Tuning a nanobody against an iron-sulfur cluster assembly protein

The target is an iron-sulfur cluster assembly accessory protein from Actinomycetes, or possibly one domain of it: MTDTLTHGLEITEAAKAELRRHIESADLSDLAEGEKLRLRVEVKVGGCAGFQYLPFVLTPELREDDLVKDFDGVEVVVDGMSAPFINGATFDFVDTFQKRSFEIDNPNSQGTCACGSSFN

The starting binder is a 124-residue nanobody: QVQLVESGGGLVQAGGSLKVSCAASGRTISNYAMAWFRQAPGKEREFVSGINTGGLTKYADSVKGRFTISRDNTKNTVSLQMDSLKPEDTAVYYCAAAKKNYLDLSYEEYYDYWGQGTQVTVSS

Predicted complex (target, then binder):
């Protein structure tokens, strides 16, 4: 049974490793006690796929409807509105000679929009 | 609020080196991602290099191996060491700062504060 207090976004081992590298390199001096950096994945309605991803950010911010999932110390937060759009998606890191970027493979989306960002 | 001032631009021969610096005031840059962008005459401004709050760096493909970004939070500066310069590196170089810790440093719309730029000219 799925945990109703979490979201359905998964991350690959490659994404987890790269996210950990980013989190560990970050300057944590401004974080309040008990705060930690999390990857926020958020969508807005629109675009050719019916929704668009907002830029991926590491943030200590939590909102009242946020769902948090922990991947071996790497936490990923998704707000309540975004969660249905990304349920079943996988967050990945692609590192080839042609590109190094984070990407989402989402069965609810039919590919990359012409938004001019590194979203997939 | 942060004010950014670039310096160190100038004329250099192809194959030469130059270091540009960006001094910040108003706030310490320790919590900001920093980047260099450049704009050649008649072209769109493009990403050159970025460095996040923890020192993790990114470079445009055209400058990898030749340019090195660094930050000095105690002096409140970010610098770009440019080696093996080519005429196509001629541009105004801009320093930029972002408040949010974005995973991808290369998009100019992520940056909240910008300097006025410093001219770098590479002669043949």
């Amino acid at each position: 049974m799925t945990d109703t207090l979490t979201h359905g976004l998964e991350i690959t081992e490659a994404a987890k490793a790269e996210l950990r590298r980013h989190i560990e390199s970050a300057d944590l001096s401004d974080l309040a006690e008990g705060e930690k950096l999390r990857l926020r994945v958020e969508v807005k309605v629109g675009g050719c796929a019916g929704f668009q991803y907002l830029p991926f950010v590491l943030t200590p911010e939590l909102r009242e409807d946020d769902l948090v999932k922990d991947f071996d110390g790497v936490e990923v937060v998704v707000d309540g509105m975004s969660a249905p759009f990304i349920n079943g998606a996988t967050f990945d890191f692609v590192d080839t000679f042609q590109k190094r970027s984070f990407e989402i493979d989402n069965p609810n989306s039919q590919g990359t929009c012409a938004c001019g960002s590194s979203f997939n | 609020q942060v004010q950014l001032v670039e310096s160190g631009g100038g004329l250099v021969q192809a194959g030469g080196s130059l270091k540009v610096s960006c001094a910040a005031s108003g706030r310490t840059i320790s919590n900001y991602a920093m980047a260099w962008f450049r704009q050649a005459p008649g072209k769109e401004r493009e990403f050159v290099s970025g460095i996040n709050t923890g020192g993790l760096t990114k470079y445009a493909d055209s400058v990898k191996g030749r340019f090195t970004i660094s930050r000095d939070n105690t002096k409140n500066t970010v610098s770009l060491q440019m080696d093996s310069l080519k005429p196509e590196d001629t541009a105004v170089y801009y320093c930029a700062a972002a408040k949010k810790n974005y995973l991808d440093l290369s998009y100019e719309e992520y940056y909240d504060y910008w300097g006025q730029g410093t001219q770098v000219t590479v002669s043949s």

The target's site combines a helix carrying Leu19, Arg21, His22 and Ser25, an acidic loop with Asp27 and Asp30, and a hydrophobic stretch from Pro55 to Leu58, with Leu39, Phe91 and Phe102 nearby. The nanobody's CDR1 and CDR2 loops meet the acidic loop and helix, while CDR3 lies along the hydrophobic stretch. Numbering runs sequentially along each chain and follows no antibody scheme.

Every structure and outcome here comes from computer prediction, and none from a lab measurement. Each design makes one substitution in the template, the best binder so far.

Hypothetically, would N101Y make this binder worse or better at binding the target? Asn101, in CDR3, packs against target Leu58, and their backbones share a hydrogen bond. Better, the prediction says. Tyrosine keeps both contacts, packs on target His22 and Ala26, and hydrogen-bonds to His22's side chain and backbone. Elsewhere, binder Tyr102 gains target Val57, while binder Gly54 loses a backbone bond to target Ser25 and binder Leu103 loses target Leu39. The long, polar-tipped ring probably helps by bridging strand and helix. Tyr101 joins the template.

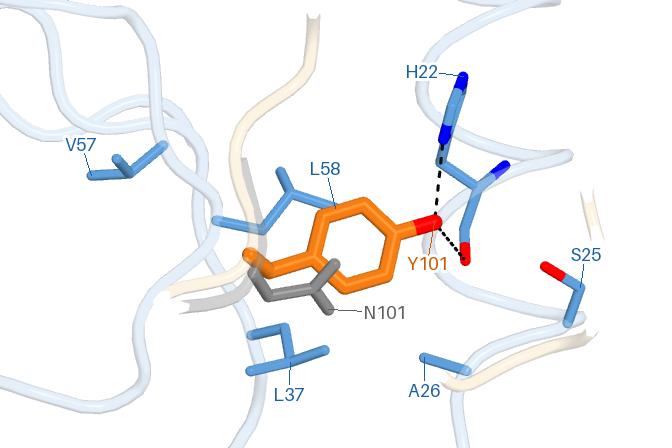
N101Y near target His22, Ala26 and Leu58, with the old side chain in gray, the new one in orange and target residues in blue. The close-ups each come from a single predicted structure, whose polar contacts are dashed; a bond that most other predictions lack is treated as absent in the text.

Should we expect N31D to boost binding? Asn31, in CDR1, packs on target Asp30 and hydrogen-bonds to it. No, expect a steep decline. Aspartate loses those contacts and sits close to target Asp27. It probably fails because it swaps a hydrogen-bond donor for a negative charge beside an already negative loop.

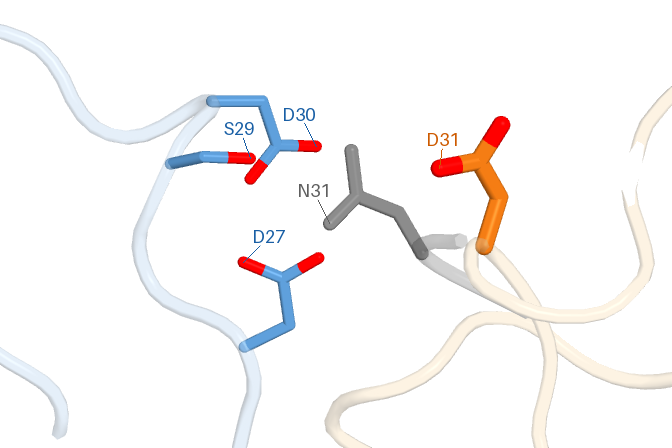
N31D beside target Asp27, Ser29 and Asp30.

How would S106Y change the interaction? Ser106, in CDR3, has no consistent contact with the target. It is predicted to weaken it greatly. The tyrosine only grazes target Arg100, which doesn't explain so large a loss. The ring may disturb the shape of CDR3.

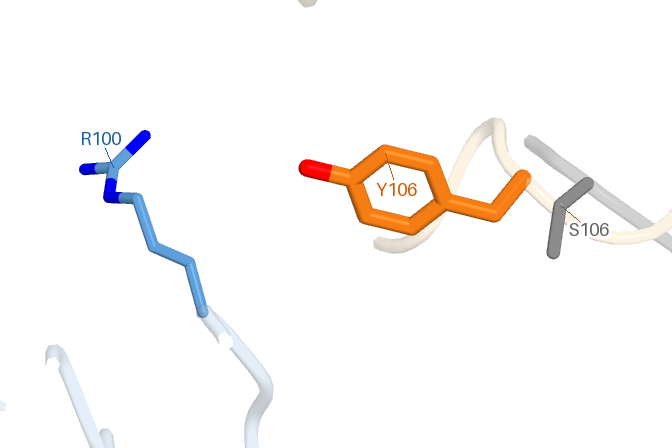
S106Y with target Arg100.

Does an L103Y variant outperform the template? Leu103, in CDR3, nestles among target Leu19, His22, Phe56, Leu58 and Phe102, and its backbone hydrogen-bonds to that of Phe56. No, its predicted binding falls far short. The variant has no reliable placement on the target. A rigid ring with a hydroxyl is probably too much for this largely hydrophobic pocket.

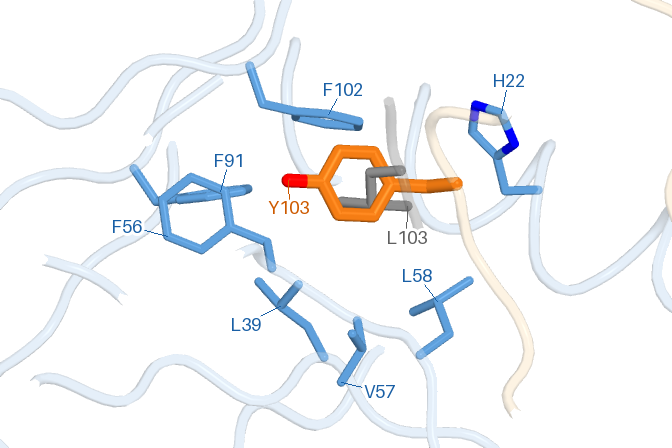
L103Y among target His22, Phe56, Leu58 and Phe102.

Does L103F, which offers Leu103's pocket a ring without the hydroxyl, leave affinity intact? No, predicted affinity drops sharply. Again the complex cannot be modelled with confidence. Since both rings fail, size or shape looks a likelier problem than the hydroxyl alone.

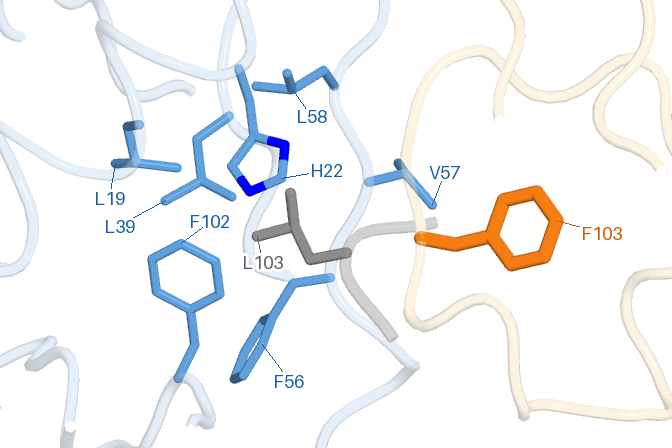
L103F among target Leu19, His22, Phe56 and Leu58.

Would an S30H variant outcompete the template? Ser30, in CDR1, only brushes target Asp27. Yes, by the prediction it plausibly would. Histidine packs on target Asp30 and hydrogen-bonds to it, and binder Thr53 picks up a hydrogen bond to the backbone of target Asp27. A longer hydrogen-bond donor seems well suited to this acidic loop. His30 is carried forward.

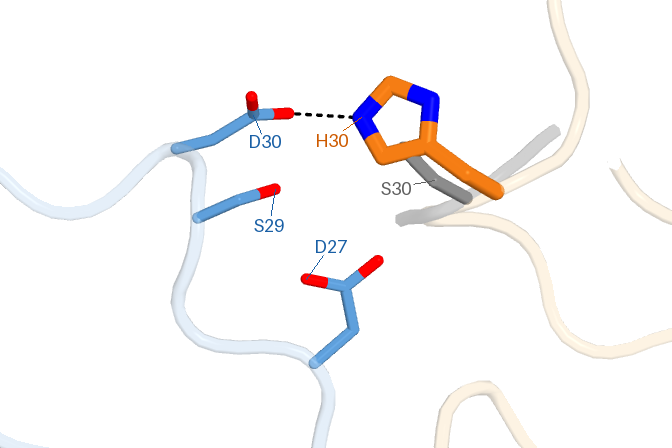
S30H beside target Asp27, Ser29 and Asp30.

Would reverting with Y101N make the binder worse or better? Tyr101 currently links target His22, Ala26 and Leu58. Much worse, in the model. Asparagine keeps its packing and backbone bond with Leu58 but lets go of the other two, which supports the idea that the reach to the helix matters.

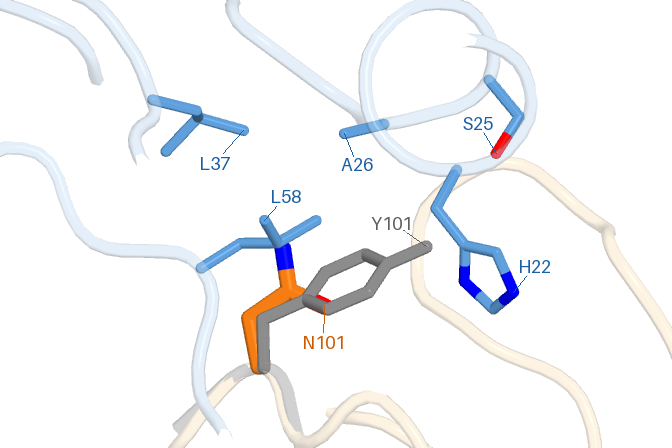
Y101N near target His22, Ala26 and Leu58.

Is G54L likely to boost binding? Gly54, in CDR2, lies lightly against target Ser25, Ala26 and Asp27. No, a large decline is expected. No trustworthy binding pose emerges. There may be no room for a side chain here, or the turn may need a backbone shape that glycine adopts most easily.

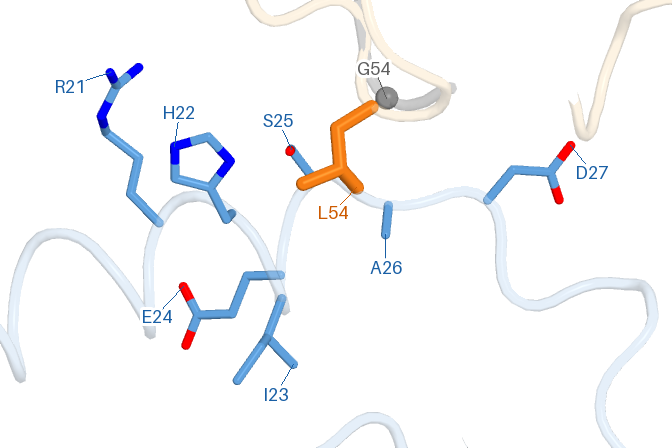
G54L laid onto the template's pose, beside target Ser25, Ala26 and Asp27.

What would Y101S do to the interaction, with serine replacing the ring that spans target His22, Ala26 and Leu58? It would weaken it severely, according to the prediction. Only the backbone bond to Leu58 survives at this position, although binder Leu103 regains target Leu39. Serine has a hydroxyl too, but is apparently too short to deliver it to His22.

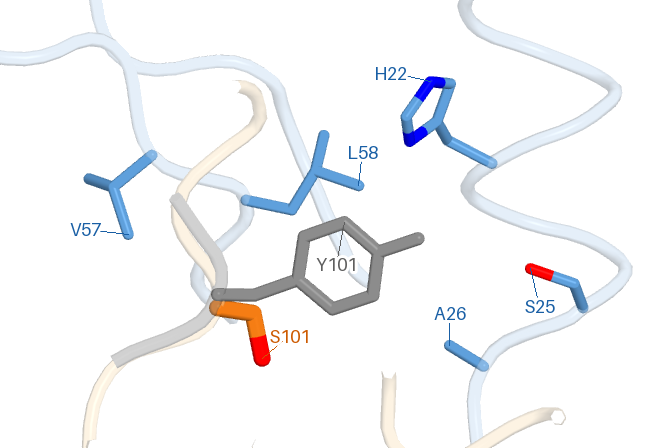
Y101S near target His22, Ala26 and Leu58.

Is it correct that L103I outperforms the template? Leu103 fills the pocket beside target Phe56 and bonds to its backbone, and isoleucine is the same size. Incorrect; it is predicted to underperform badly. Isoleucine touches the same residues plus target Phe91, but the backbone bond is missing. Binder Tyr101 gives up its packing and side-chain bond with target His22, gaining target Leu37 and the Asp27 backbone, and binder Leu56 loses target Ser25. Branching closer to the backbone may change how the loop sits.

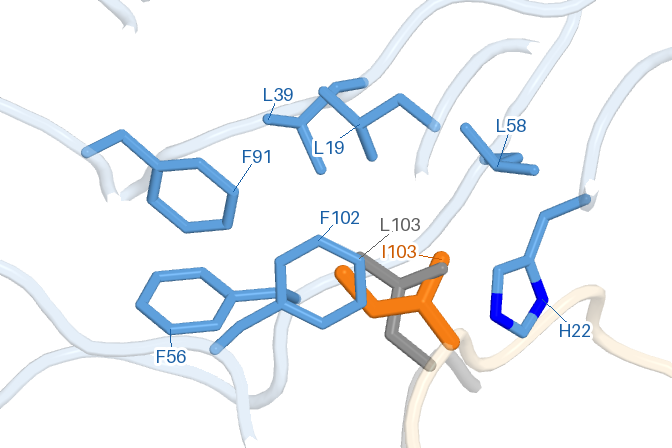
L103I among target Leu19, Phe56, Leu58 and Phe91.

Does affinity survive L103R, in which arginine takes leucine's place between target Leu19, Phe56 and Leu58? No, computed affinity plunges. The model cannot settle on a bound arrangement. Burying a long, charged side chain among hydrophobic residues is probably too costly.

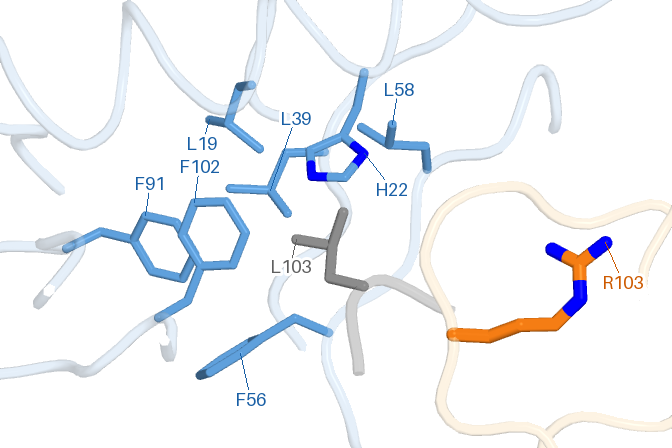
L103R among target Leu19, Phe56, Leu58 and Phe102.

Could a Y101M variant outcompete the template, whose tyrosine hydrogen-bonds to target His22 and packs on Ala26 and Leu58? No, it is predicted to lose, though by less than the asparagine and serine variants of this template. Methionine packs on target Ala26, Leu37 and Leu58 and keeps the backbone bond, but misses His22. Hydrophobic bulk seems to do part of tyrosine's job, with the His22 contacts supplying the rest.

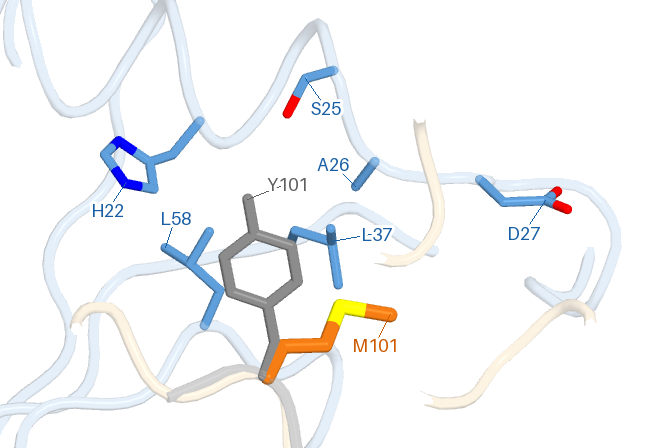
Y101M near target His22, Ala26, Leu37 and Leu58.

Would Y102Q make binding worse or better? Tyr102, in CDR3, rests on target Pro55 and Val57. Far worse, as modelled. The variant finds no convincing pose. Proline and valine offer a nonpolar surface that a flat ring covers well, and flexible, polar glutamine is probably a poor substitute.

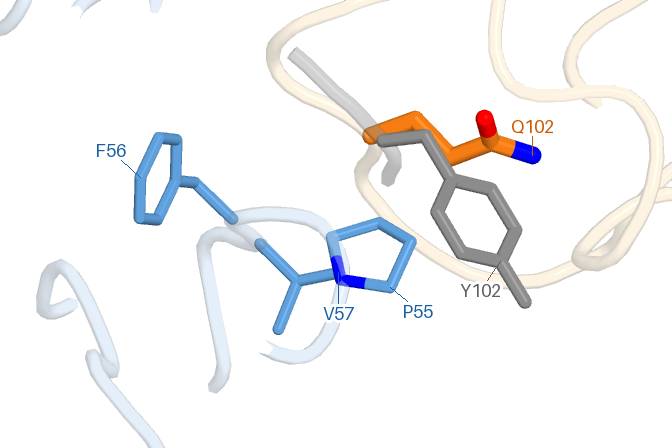
Y102Q against target Pro55, Phe56 and Val57.

Should we expect a boost from L103S, which puts a small side chain where leucine touches target Leu19, His22, Phe56, Leu58 and Phe102? No, expect a heavy loss. The predicted placement becomes unreliable. Serine likely leaves the pocket mostly empty, so being too small seems no better than being too large.

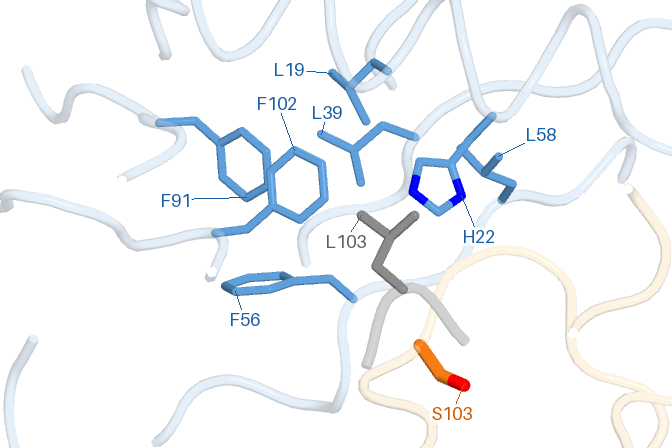
L103S laid onto the template's pose, among target Leu19, Phe56, Leu58 and Phe102.

How would K58S change the interaction? The binder's Lys58, in CDR2, makes no lasting contact with the target. It is predicted to strengthen it. Serine makes none either, so contacts don't explain the gain, and any effect is presumably indirect. Ser58 goes into the template.

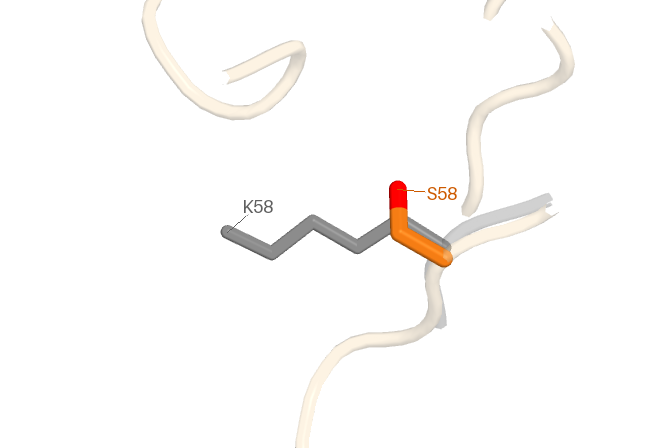
K58S, with no target residue close enough to be drawn.

With Ser58 in place, does Y101N outperform the template? Tyr101 still engages target His22, Ala26 and Leu58. No, it underperforms in the prediction, though less severely than before. Asparagine again holds only Leu58. Binder Asn52 gains a hydrogen bond to target Ser25, which may soften the loss.

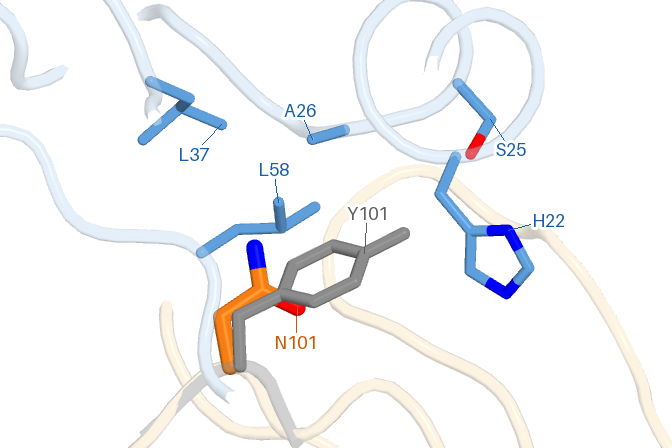
Y101N in the Ser58 template, near target His22, Ala26 and Leu58.

Does G54N leave affinity intact, adding a polar side chain where glycine skims target Ser25, Ala26 and Asp27? No, predicted affinity falls a long way. Asparagine packs on Ser25 and hydrogen-bonds to the backbone of target His22. However, binder Thr53 loses its bond to Asp27 and binder Tyr101 loses Ala26. Together with G54L, this suggests that a side chain here crowds the fit, whether polar or nonpolar.

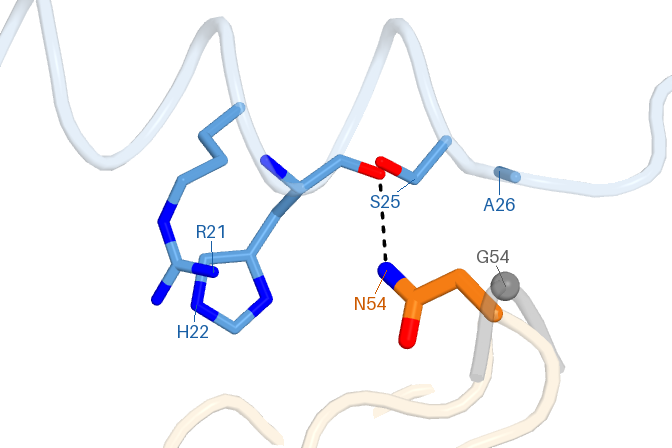
G54N beside target His22, Ser25 and Ala26.

Would L103I outcompete the Ser58 template? Leu103 still touches target Leu19, His22, Phe56, Leu58 and Phe102, with its backbone bond to Phe56. No, it is predicted to lose by a wide margin. This time isoleucine keeps the bond and loses only Leu19. The broken bond seen earlier therefore cannot be the whole story, and the pocket probably favors leucine's exact shape.

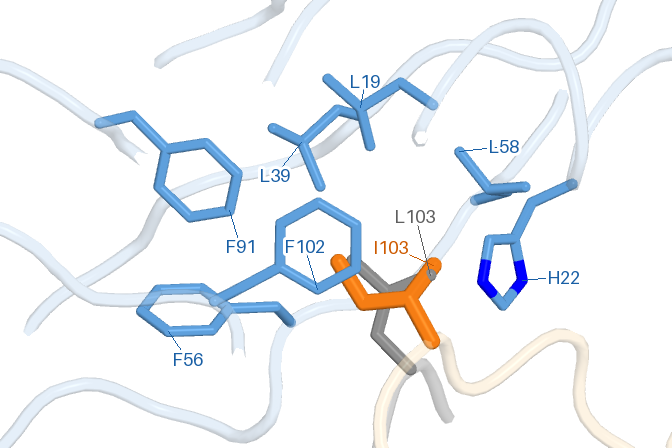
L103I in the Ser58 template, among target Leu19, His22, Phe56 and Leu58.

The best design combines S30H, K58S and N101Y. Its interface is modelled with confidence, and it is predicted to bind far better than the starting nanobody.

Its sequence is: QVQLVESGGGLVQAGGSLKVSCAASGRTIHNYAMAWFRQAPGKEREFVSGINTGGLTSYADSVKGRFTISRDNTKNTVSLQMDSLKPEDTAVYYCAAAKKYYLDLSYEEYYDYWGQGTQVTVSS

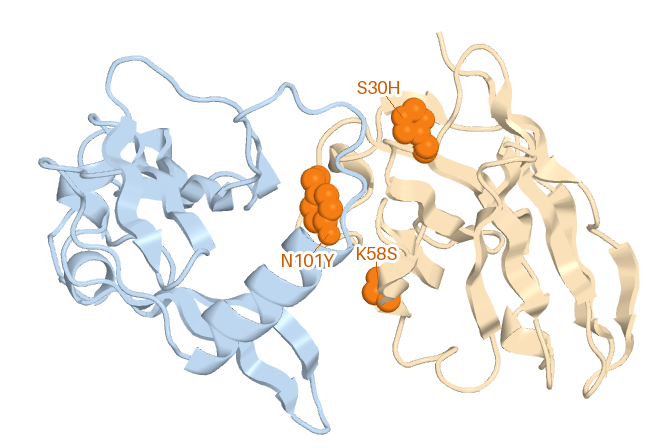
The whole final complex, with the target in pale blue, the binder in pale orange and the side chains that differ from the start as orange spheres.

For this target, the predictions favor an interface built on binder positions 101 to 103. Position 101 wants a tyrosine that reaches from target Leu58 to hydrogen-bond with His22. Position 102 does well with a ring over target Pro55 and Val57. Position 103 wants leucine in the pocket of target Leu19, His22, Phe56, Leu58 and Phe102, where aromatic, charged and small replacements, and even isoleucine, all fare far worse. Backbone hydrogen bonds to target Phe56 and Leu58 hold this segment alongside the target's chain.

Around that core, the predictions favor hydrogen-bond donors facing target Asp30, such as the binder's His30 and Asn31, along with glycine at binder position 54 and, for unclear reasons, serine over lysine at 58. They argue against negative charge near the acidic loop, side chains at 54 and a bulky ring at 106. A new contact is worth little if it displaces those already in place.